# Shaping a nanobody against a bacterial CheW-like protein

A phenylalanine, set in a loop just beyond a helix, was the landmark of the site on this target, a bacterial CheW-like domain-containing protein. The nanobody lay across that loop and several nearby strands. All structures here were modelled, and every verdict on binding was a prediction drawn from them, not a measurement.

Target sequence: MEIIKKQEKSLGELLLKAGFINNEQLRAALAEQAGEKEPLGKILVRHGYVREEDIINVLKGLLVVVFQAGGEFFGLEVVFAGEILHNKKITPLPAMPPNLLGVVSLREKVVPVFSLNMIVFGEKDKFTDETKVIVIEKKGKTAGVLADKVLSVKNFSSKDLFETSKNSSYEAKPYVAGVIKDAHGIITLLNPDVLLEGGR

Starting nanobody: QVQLVESGGGLVQVGGSLRLSCVVSGSSFILYRVGWYRQAPGKRREMVADILPFGNTRYAGSVKGRFTISRDNAKKTSYLQMNNVKPEDTGVYYCRLIRDDEYWGQGTQVTVSS

Co-folded model of the target and the binder:
């Protein structure tokens, strides 16, 4: 429910993070919209930045980056995915909690990087050539999560999503926003707020 | 630093085939839409084809049925297969990564000779 409501965020943000438009195109269209009564989507289509089917695809689905840790599948909504870093040196800090691997420097920001393997399984990471840092961005906050490898971007139907945060006897993990049923198994959808607010 | 390197351009006879490649380094390639654009002398750069992060493809009407775009996320590479080429396909072909920011390659020349 909350993930579906978040997917109903502004069309502009969805199109931006799905790769249909860039910041300059979005700003220009919003400025034109302020002087016109025309919907943002129509302005974007009229300028040839997107097609109507692009808008439908973005609005009908949940766009998810699919990745692995500890042999299990995880997801992050594309709207919260900043970058995927390869071969980036993580600088350890003194007196870190076990879930924090350290920091990376990214465009003059210091970004904390958390271990999904430690958070979920209590296990140390094994670094390989497939290891990636997925940068999570929301409302000006930034954090990274280490993944064993990144697999794909997929567009899931709301029917495939099950929220775990509802009231019940079920005890949900803070890092879980929901669970997606996929043809190849269960994908655990990450709650970006937990990592962005210090990993609790 | 993000770099896009196109290759595979050159001279091709009308009705022939050519395969362009765009190799990407230093980027989150899997998150980006990849587009192929072309520019003939004295004309605006126009979209030829693109491919979304989740695999859906789109084509300009002038190339639909003749050109095929694809991507290989493991190799950070996009391909444009150009079949049954026509003189109007002549131009400089660019690849483009599009998300909240964008990157362009330097371009590769395709010349269709009769």
């Amino acid at each position: 429910m909350e993930i579906i409501k978040k997917q109903e965020k502004s069309l502009g943000e969805l199109l931006l993070k799905a790769g249909f438009i860039n910041n300059e195109q979005l700003r220009a269209a919003l400025a034109e919209q302020a002087g016109e009564k025309e919907p943002l989507g129509k302005i974007l289509v009229r300028h040839g930045y997107v097609r109507e089917e692009d808008i439908i695809n973005v609005l009908k689905g949940l766009l998810v980056v699919v990745f692995q840790a500890g042999g299990e599948f995880f997801g992050l909504e594309v709207v919260f995915a900043g970058e995927i870093l390869h071969n980036k040196k993580i600088t350890p800090l003194p007196a870190m909690p076990p879930n924090l691997l350290g920091v990376v420097s990214l465009r003059e920001k210091v970004v904390p990087v958390f271990s999904l393997n430690m958070i979920v399984f209590g296990e140390k990471d094994k670094f390989t050539d497939e290891t990636k840092v997925i940068v999570i961005e929301k409302k000006g906050k930034t954090a990274g999560v280490l993944a064993d490898k990144v697999l794909s971007v997929k567009n899931f139907s709301s029917k495939d999503l099950f929220e775990t945060s509802k009231n019940s006897s079920y005890e949900a993990k803070p890092y879980v926003a929901g669970v997606i049923k996929d043809a190849h198994g269960i994908i655990t959808l990450l709650n970006p707020d937990v990592l962005l607010e210090g990993g609790r | 630093q993000v770099q896009l390197v196109e290759s595979g351009g050159g001279l091709v006879q009308v009705g022939g085939s050519l395969r362009l490649s765009c190799v990407v380094s230093g980027s989150s390639f899997i998150l980006y839409r990849v587009g192929w654009y072309r520019q003939a002398p004295g004309k605006r750069r126009e979209m030829v084809a693109d491919i979304l992060p989740f695999g859906n493809t789109r084509y300009a009407g002038s190339v639909k049925g003749r050109f095929t775009i694809s991507r290989d996320n493991a190799k950070k590479t996009s391909y444009l297969q150009m079949n049954n080429v026509k003189p109007e396909d002549t131009g400089v072909y660019y690849c483009r990564l599009i998300r909240d920011d964008e990157y362009w390659g330097q371009g590769t020349q395709v010349t269709v000779s009769s």

Residues were numbered sequentially along each chain, not by an antibody scheme. Each variant was built on and compared with the best design so far, called the current lead.

## 1. Leu31 to Ile

The binder's Leu31, in CDR1, rested against the target's Ala81, Glu83 and Ile84. Predicted affinity following the substitution to Ile turned out far lower. The variant could not be placed on the target with confidence, so it remained a guess that branching next to the backbone suited this spot poorly.

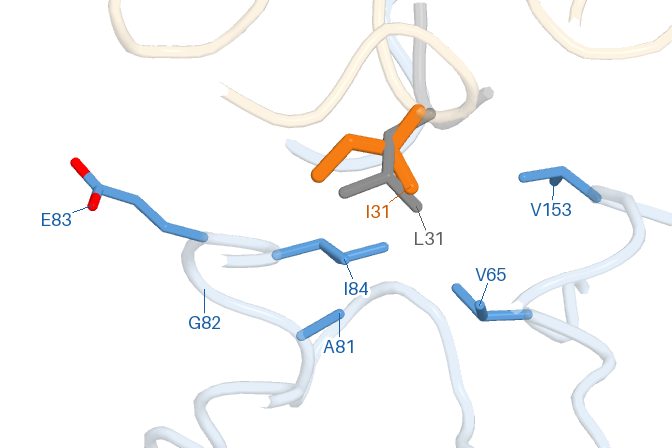
Leu31 to Ile, with the old side chain in gray, the new one in orange and target residues, including Ala81, Glu83 and Ile84, in blue. Here and below, any dashes link polar atoms that lie close in one sampled model; the discussion ignores those that don't recur across predictions.

## 2. Ile30 to His

Next came His in place of Ile30, a CDR1 residue that lay against the target's Val150 and Ser152. Relative to the current lead, computed affinity was sharply lowered. No reliable pose emerged, though a polar ring was plausibly a poor match for a surface that had accepted an aliphatic side chain.

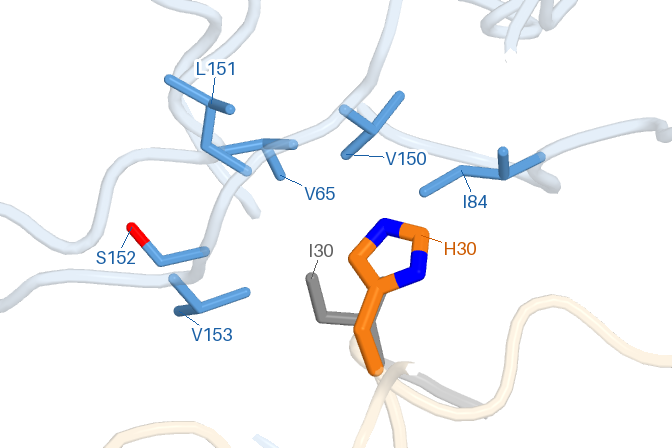
Ile30 to His, laid onto the earlier design's pose, near target Val150, Leu151 and Ser152.

## 3. Asp100 to Phe

In CDR3, Asp100 touched the target's Leu16, formed a salt bridge with Lys17 and hydrogen-bonded through its own backbone to Asn23. With Phe introduced, the predicted verdict for binding was essentially no change, and the lead stood.

The ring lay against target Leu16 and Lys17, and the backbone bonded more fully to Asn23. Elsewhere, the binder's Ser28 and Arg99 lost hydrogen bonds to target Ile84 and Val78, respectively. The new contacts may have offset these losses and that of the salt bridge.

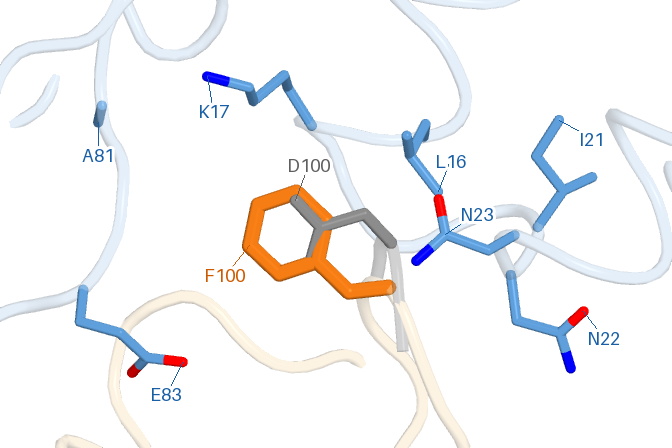
Asp100 to Phe, beside target Leu16, Lys17 and Asn23.

## 4. Ser28 to Trp

Ser28 of CDR1 hydrogen-bonded to the backbone of the target's Ile84. With Trp there, the modelled association seemed to deteriorate severely. The pose was too uncertain to yield contacts, but an indole may simply have been too large for a position so close to the target's main chain.

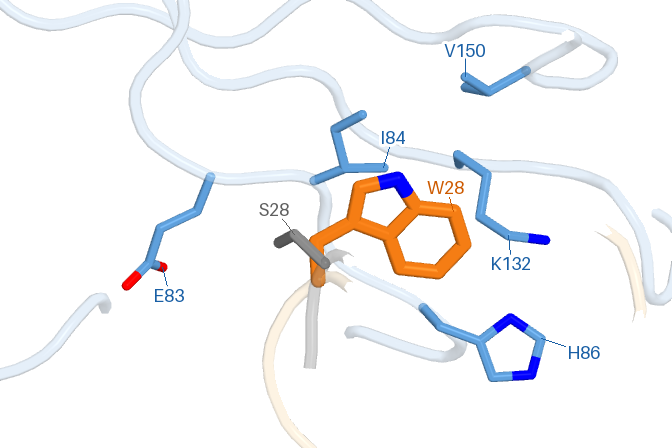
Ser28 to Trp, with target Glu83, Ile84 and His86.

## 5. Asp101 to Gly

Asp101 in CDR3 had no consistent contact with the target. The Gly variant and the current lead were predicted to bind about equally, so the substitution was not kept. Gly101 only grazed the target's Asn22, and the missing carboxylate had presumably contributed little.

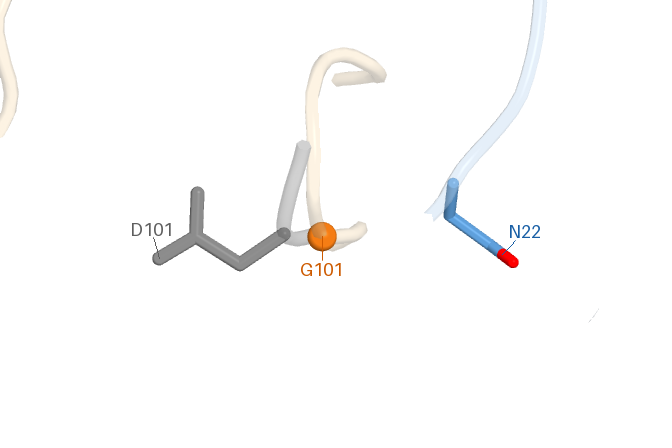
Asp101 to Gly, near target Asn22.

## 6. Asp100 to Gly

Gly removed the side chain of the binder's Asp100, which had met the target's Leu16 and paired with Lys17. Predicted binding improved, and this variant became the current lead.

Gly100 made backbone-to-backbone hydrogen bonds with target Ile21 and Asn23. The binder's Ile98 now reached target Asn22 and its Asp101 bonded to target Asn23, although its Arg33 stopped packing against target Phe20. Glycine's small size and flexibility probably let CDR3 settle against the target's main chain, a fit apparently worth more than the salt bridge.

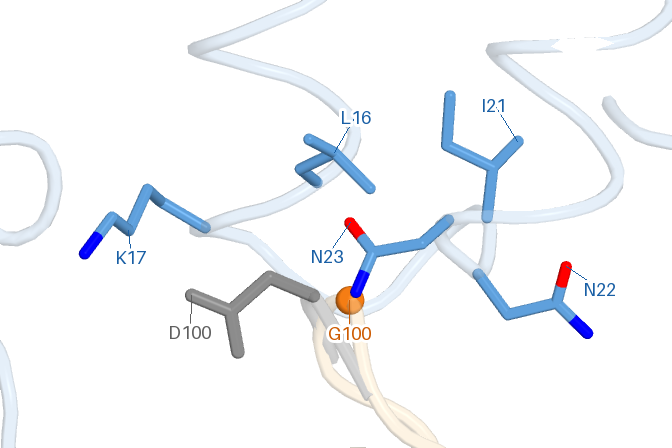
Asp100 to Gly, with target Leu16, Lys17, Ile21, Asn22 and Asn23.

## 7. Pro53 to Phe

Pro53 in CDR2 sat against the target's Val153. Following the substitution to Phe, computed affinity turned out much lower.

The ring kept Val153 and added target Ala18 and Leu63. However, the binder's Phe54 lost Val153, and its Arg33 lost a hydrogen bond to the backbone of target Phe20. Added bulk, or the loss of proline's rigidity, may have disturbed the neighbours.

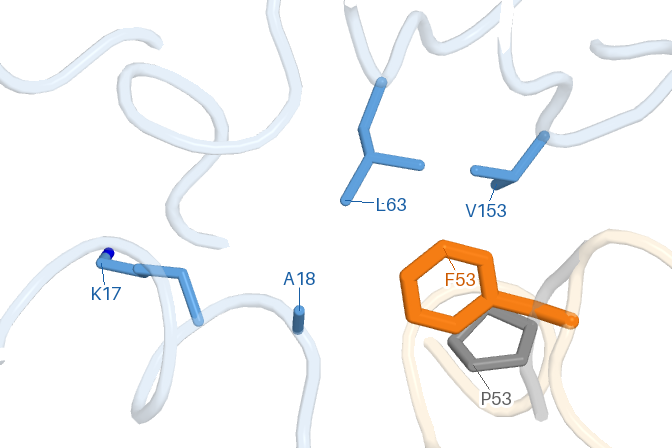
Pro53 to Phe, among target Ala18, Leu63 and Val153.

## 8. Asp101 to Ala

Ala replaced the binder's Asp101, which by now hydrogen-bonded to the target's Asn23. Relative to the current lead, expected affinity was neither clearly raised nor lowered, and Asp stayed. Ala101 made only faint contact with Asn23, suggesting that the hydrogen bond was dispensable.

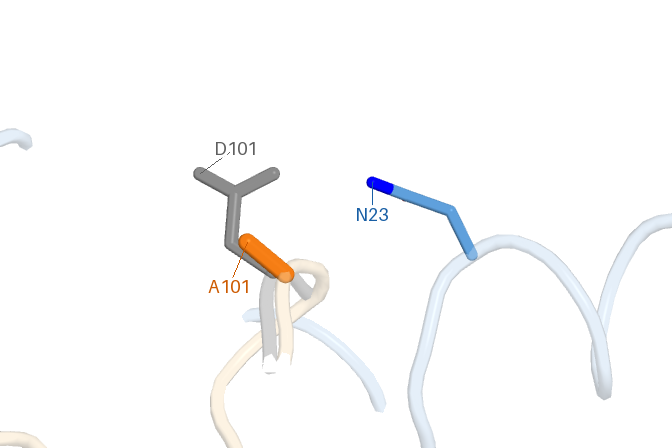
Asp101 to Ala, next to target Asn23.

## 9. Phe54 to Ser

Phe54 in CDR2 spread across the target's Phe20, Leu63, Val153, Lys154 and Asn155. When Ser was introduced, the computed verdict for binding was no real change, and the lead was retained.

Ser54 merely brushed target Leu63, Val153 and Asn155. In CDR1, Ser28 gained packing against target Glu83 and Ile84, as did Ile30 against Val153. Either these gains compensated, or the ring had been worth less than its contacts implied.

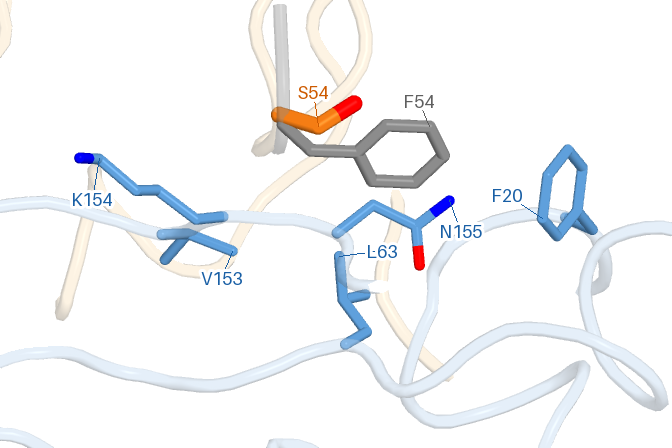
Phe54 to Ser, facing target Phe20, Leu63, Val153, Lys154 and Asn155.

## 10. Arg99 to Asp

Arg99 in CDR3 hydrogen-bonded to the target's backbone at Lys17, Val78, Ala81 and Gly82, and leaned on Gly19 and the like-charged Lys17. With Asp in its place, the predicted association seemed to deteriorate drastically.

No trustworthy pose was found. Arginine is long and donates hydrogen bonds to carbonyl oxygens, which a short carboxylate cannot do. That loss probably outweighed any attraction to the lysine.

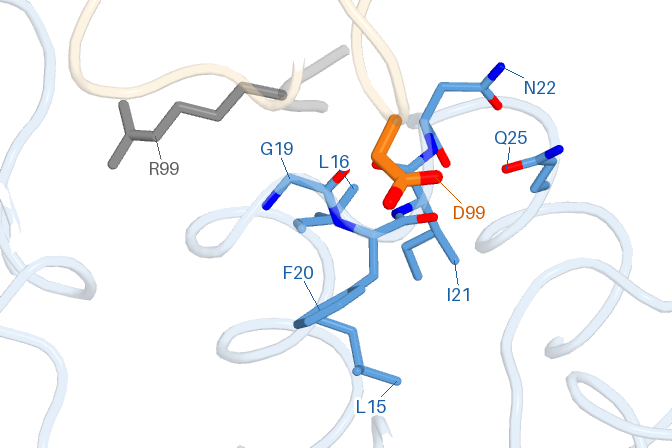
Arg99 to Asp, laid onto the earlier design's pose, near target Leu16, Gly19, Phe20 and Ile21.

## 11. Leu31 to Pro

In the current lead, the binder's Leu31 contacted target Ala81 and Ile84. The Pro variant was predicted to bind far more weakly. Its placement on the target was uncertain, but proline lacks leucine's reach and restricts the backbone, and either could have spoiled the fit of CDR1.

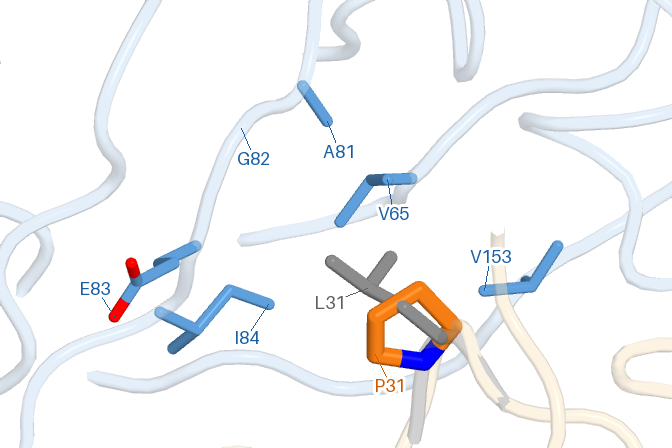
Leu31 to Pro, superimposed on the earlier design's pose, by target Ala81, Glu83 and Ile84.

## 12. Phe54 to Asp

Asp replaced the binder's Phe54, whose ring still touched target Phe20, Leu63 and the strand from Val153 to Asn155. Modelled binding improved, and the substitution joined Gly100 in the current lead.

The binder's new Asp54 kept contact with target Leu63, Lys154 and Asn155, while its Arg33 lost the bond to the backbone of target Phe20. Since Ser had made no difference, removing the ring was unlikely to be the whole reason. A negative charge near Lys154 may have helped, although no salt bridge appeared.

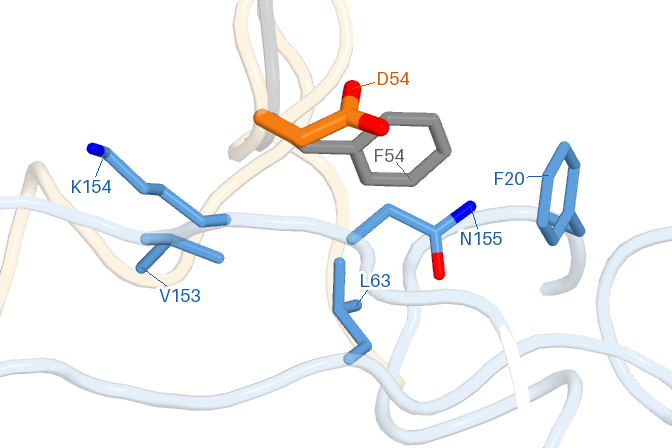
Phe54 to Asp, with target Leu63, Lys154 and Asn155.

## 13. Leu31 to Trp

The binder's Leu31, still against target Ala81 and Ile84, was enlarged to Trp. Predicted affinity turned out far lower.

Trp31 extended to target Val65, Val78, Gly82 and Glu83 and hydrogen-bonded to the Gly82 backbone, while the binder's Arg99 lost its own bond to Gly82. The indole may have crowded the arginine. Together with Ile and Pro, this pointed to a spot closely matched to leucine's shape.

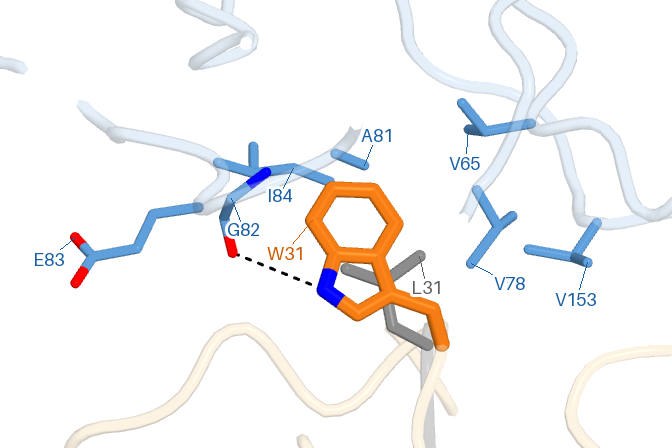
Leu31 to Trp, among target Val65, Val78, Ala81, Gly82, Glu83 and Ile84.

## 14. Arg33 to Glu

Glu reversed the charge of Arg33 in CDR1, which touched the target's Gly19 and hydrogen-bonded to its backbone. Relative to the current lead, computed affinity was greatly lowered. Glu33 still touched Gly19 but made no hydrogen bond. A carboxylate was probably a poor partner for the backbone oxygens of this target loop.

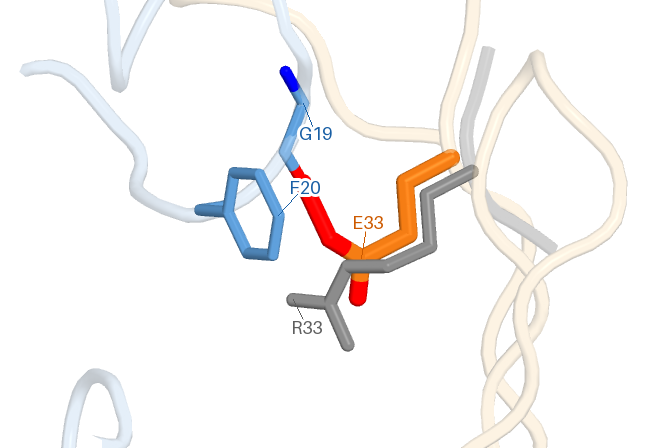
Arg33 to Glu, beside target Gly19 and Phe20.

## 15. Ser28 to Gly

The hydroxyl of the binder's Ser28 bonded to the backbone of target Ile84. With Gly introduced, the predicted verdict for binding was impairment.

Gly28 scarcely reached Ile84. The binder's Ser27 took over the hydrogen bond, but its Ile98 lost contact with target Ile21 and Asn22. Given the Trp result too, a small polar side chain at position 28 seemed to help seat the binder.

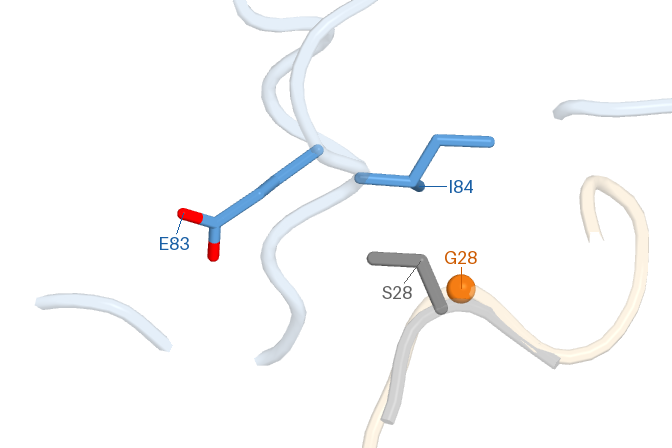
Ser28 to Gly, near target Glu83 and Ile84.

## 16. Ile98 to Asn

Ile98 in CDR3 rested on the target's Ile21 and Asn22. With Asn there, the modelled association seemed to improve, and this variant became the current lead.

Asn98 hydrogen-bonded to the backbone of target Gly19 and Ile21 and lay against Gly19 and Asn22. The binder's Arg33 gave up its bond to Gly19 and regained packing against target Phe20. An amide can both donate and accept hydrogen bonds, so it likely matched this loop's main chain better than a hydrocarbon had.

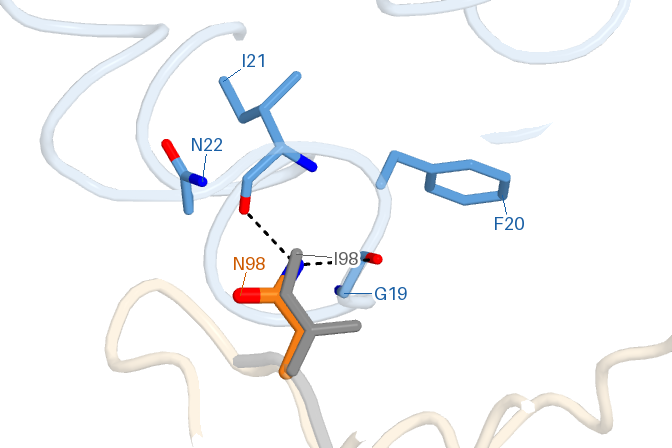
Ile98 to Asn, along target Gly19, Phe20, Ile21 and Asn22.

## 17. Arg99 to Asn

The binder's Arg99 now lay against target Lys17 and bonded to the backbone of Val78, Ala81 and Gly82. The Asn variant was predicted to bind much more weakly than the current lead.

Asn99 lost those bonds and only skimmed target Leu16, Lys17 and Gly19. Since a neutral residue fared badly too, the trouble with Asp had probably gone beyond its negative charge: neither had arginine's reach.

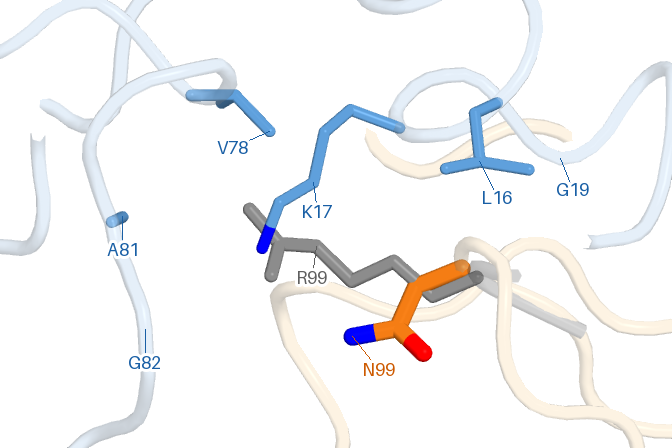
Arg99 to Asn, with target Lys17, Val78, Ala81 and Gly82.

## 18. Gly100 to Tyr

The binder's Gly100 made main-chain hydrogen bonds with target Leu16 and Asn23 in the current lead. Predicted binding with Tyr worsened markedly.

Tyr100 lay against target Leu16, Lys17 and Asn23 and hydrogen-bonded to Lys17 and Asn23, but the backbone bond to Leu16 was gone. In CDR1, Ser28 lost target Glu83 and its bond to Ile84, and Leu31 lost target Ala81. Phe at position 100 had also cost Ser28 that bond, so a ring here may have shifted CDR1. Such a trade roughly matched Asp but fell well short of Gly.

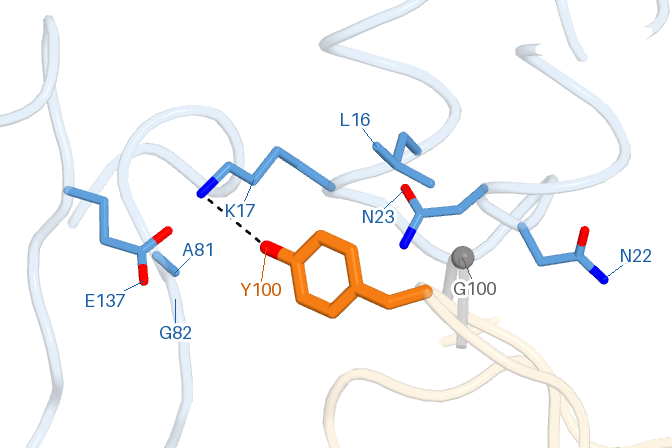
Gly100 to Tyr, beside target Leu16, Lys17 and Asn23.

## The final design and what the target wanted

The best design was variant 16, carrying Phe54 to Asp, Ile98 to Asn and Asp100 to Gly. It was predicted to bind far better than the starting nanobody, and its interface was modelled with confidence.

Final nanobody: QVQLVESGGGLVQVGGSLRLSCVVSGSSFILYRVGWYRQAPGKRREMVADILPDGNTRYAGSVKGRFTISRDNAKKTSYLQMNNVKPEDTGVYYCRLNRGDEYWGQGTQVTVSS

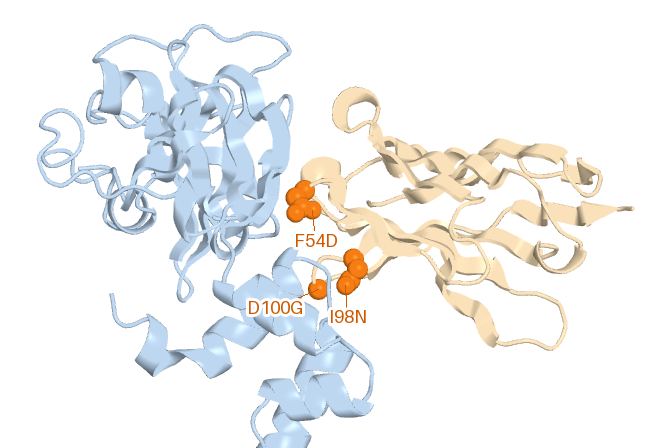
The whole final complex, with the target in pale blue, the binder in pale orange and the side chains that differ from the start as orange spheres.

Above all, the predictions favored a CDR3 that hydrogen-bonded to the target's backbone. This called for an amide at position 98 facing target Gly19 and Ile21, a long arginine at 99 reaching Val78, Ala81 and Gly82, and a glycine at 100 lying close to Leu16 and Asn23. Binder position 101 tolerated small replacements.

In CDR1 they favored a small hydroxyl at 28, aliphatic Ile and Leu at 30 and 31, and Arg over an acid at 33. In CDR2 they favored Pro at 53 and Asp at 54, near target Lys154. The binder's Leu52, Arg58 and Glu102 contacted the target's Phe20, Asp54 and Asn22, respectively, but their importance went untested.

The predictions argued against large rings at binder positions 28, 30, 31, 53 and 100, acids at 33 and 99, shortening Arg99 and reshaping Leu31. Bulky side chains often touched more of this target without improving predicted binding, probably because they disturbed contacts that other binder residues already made.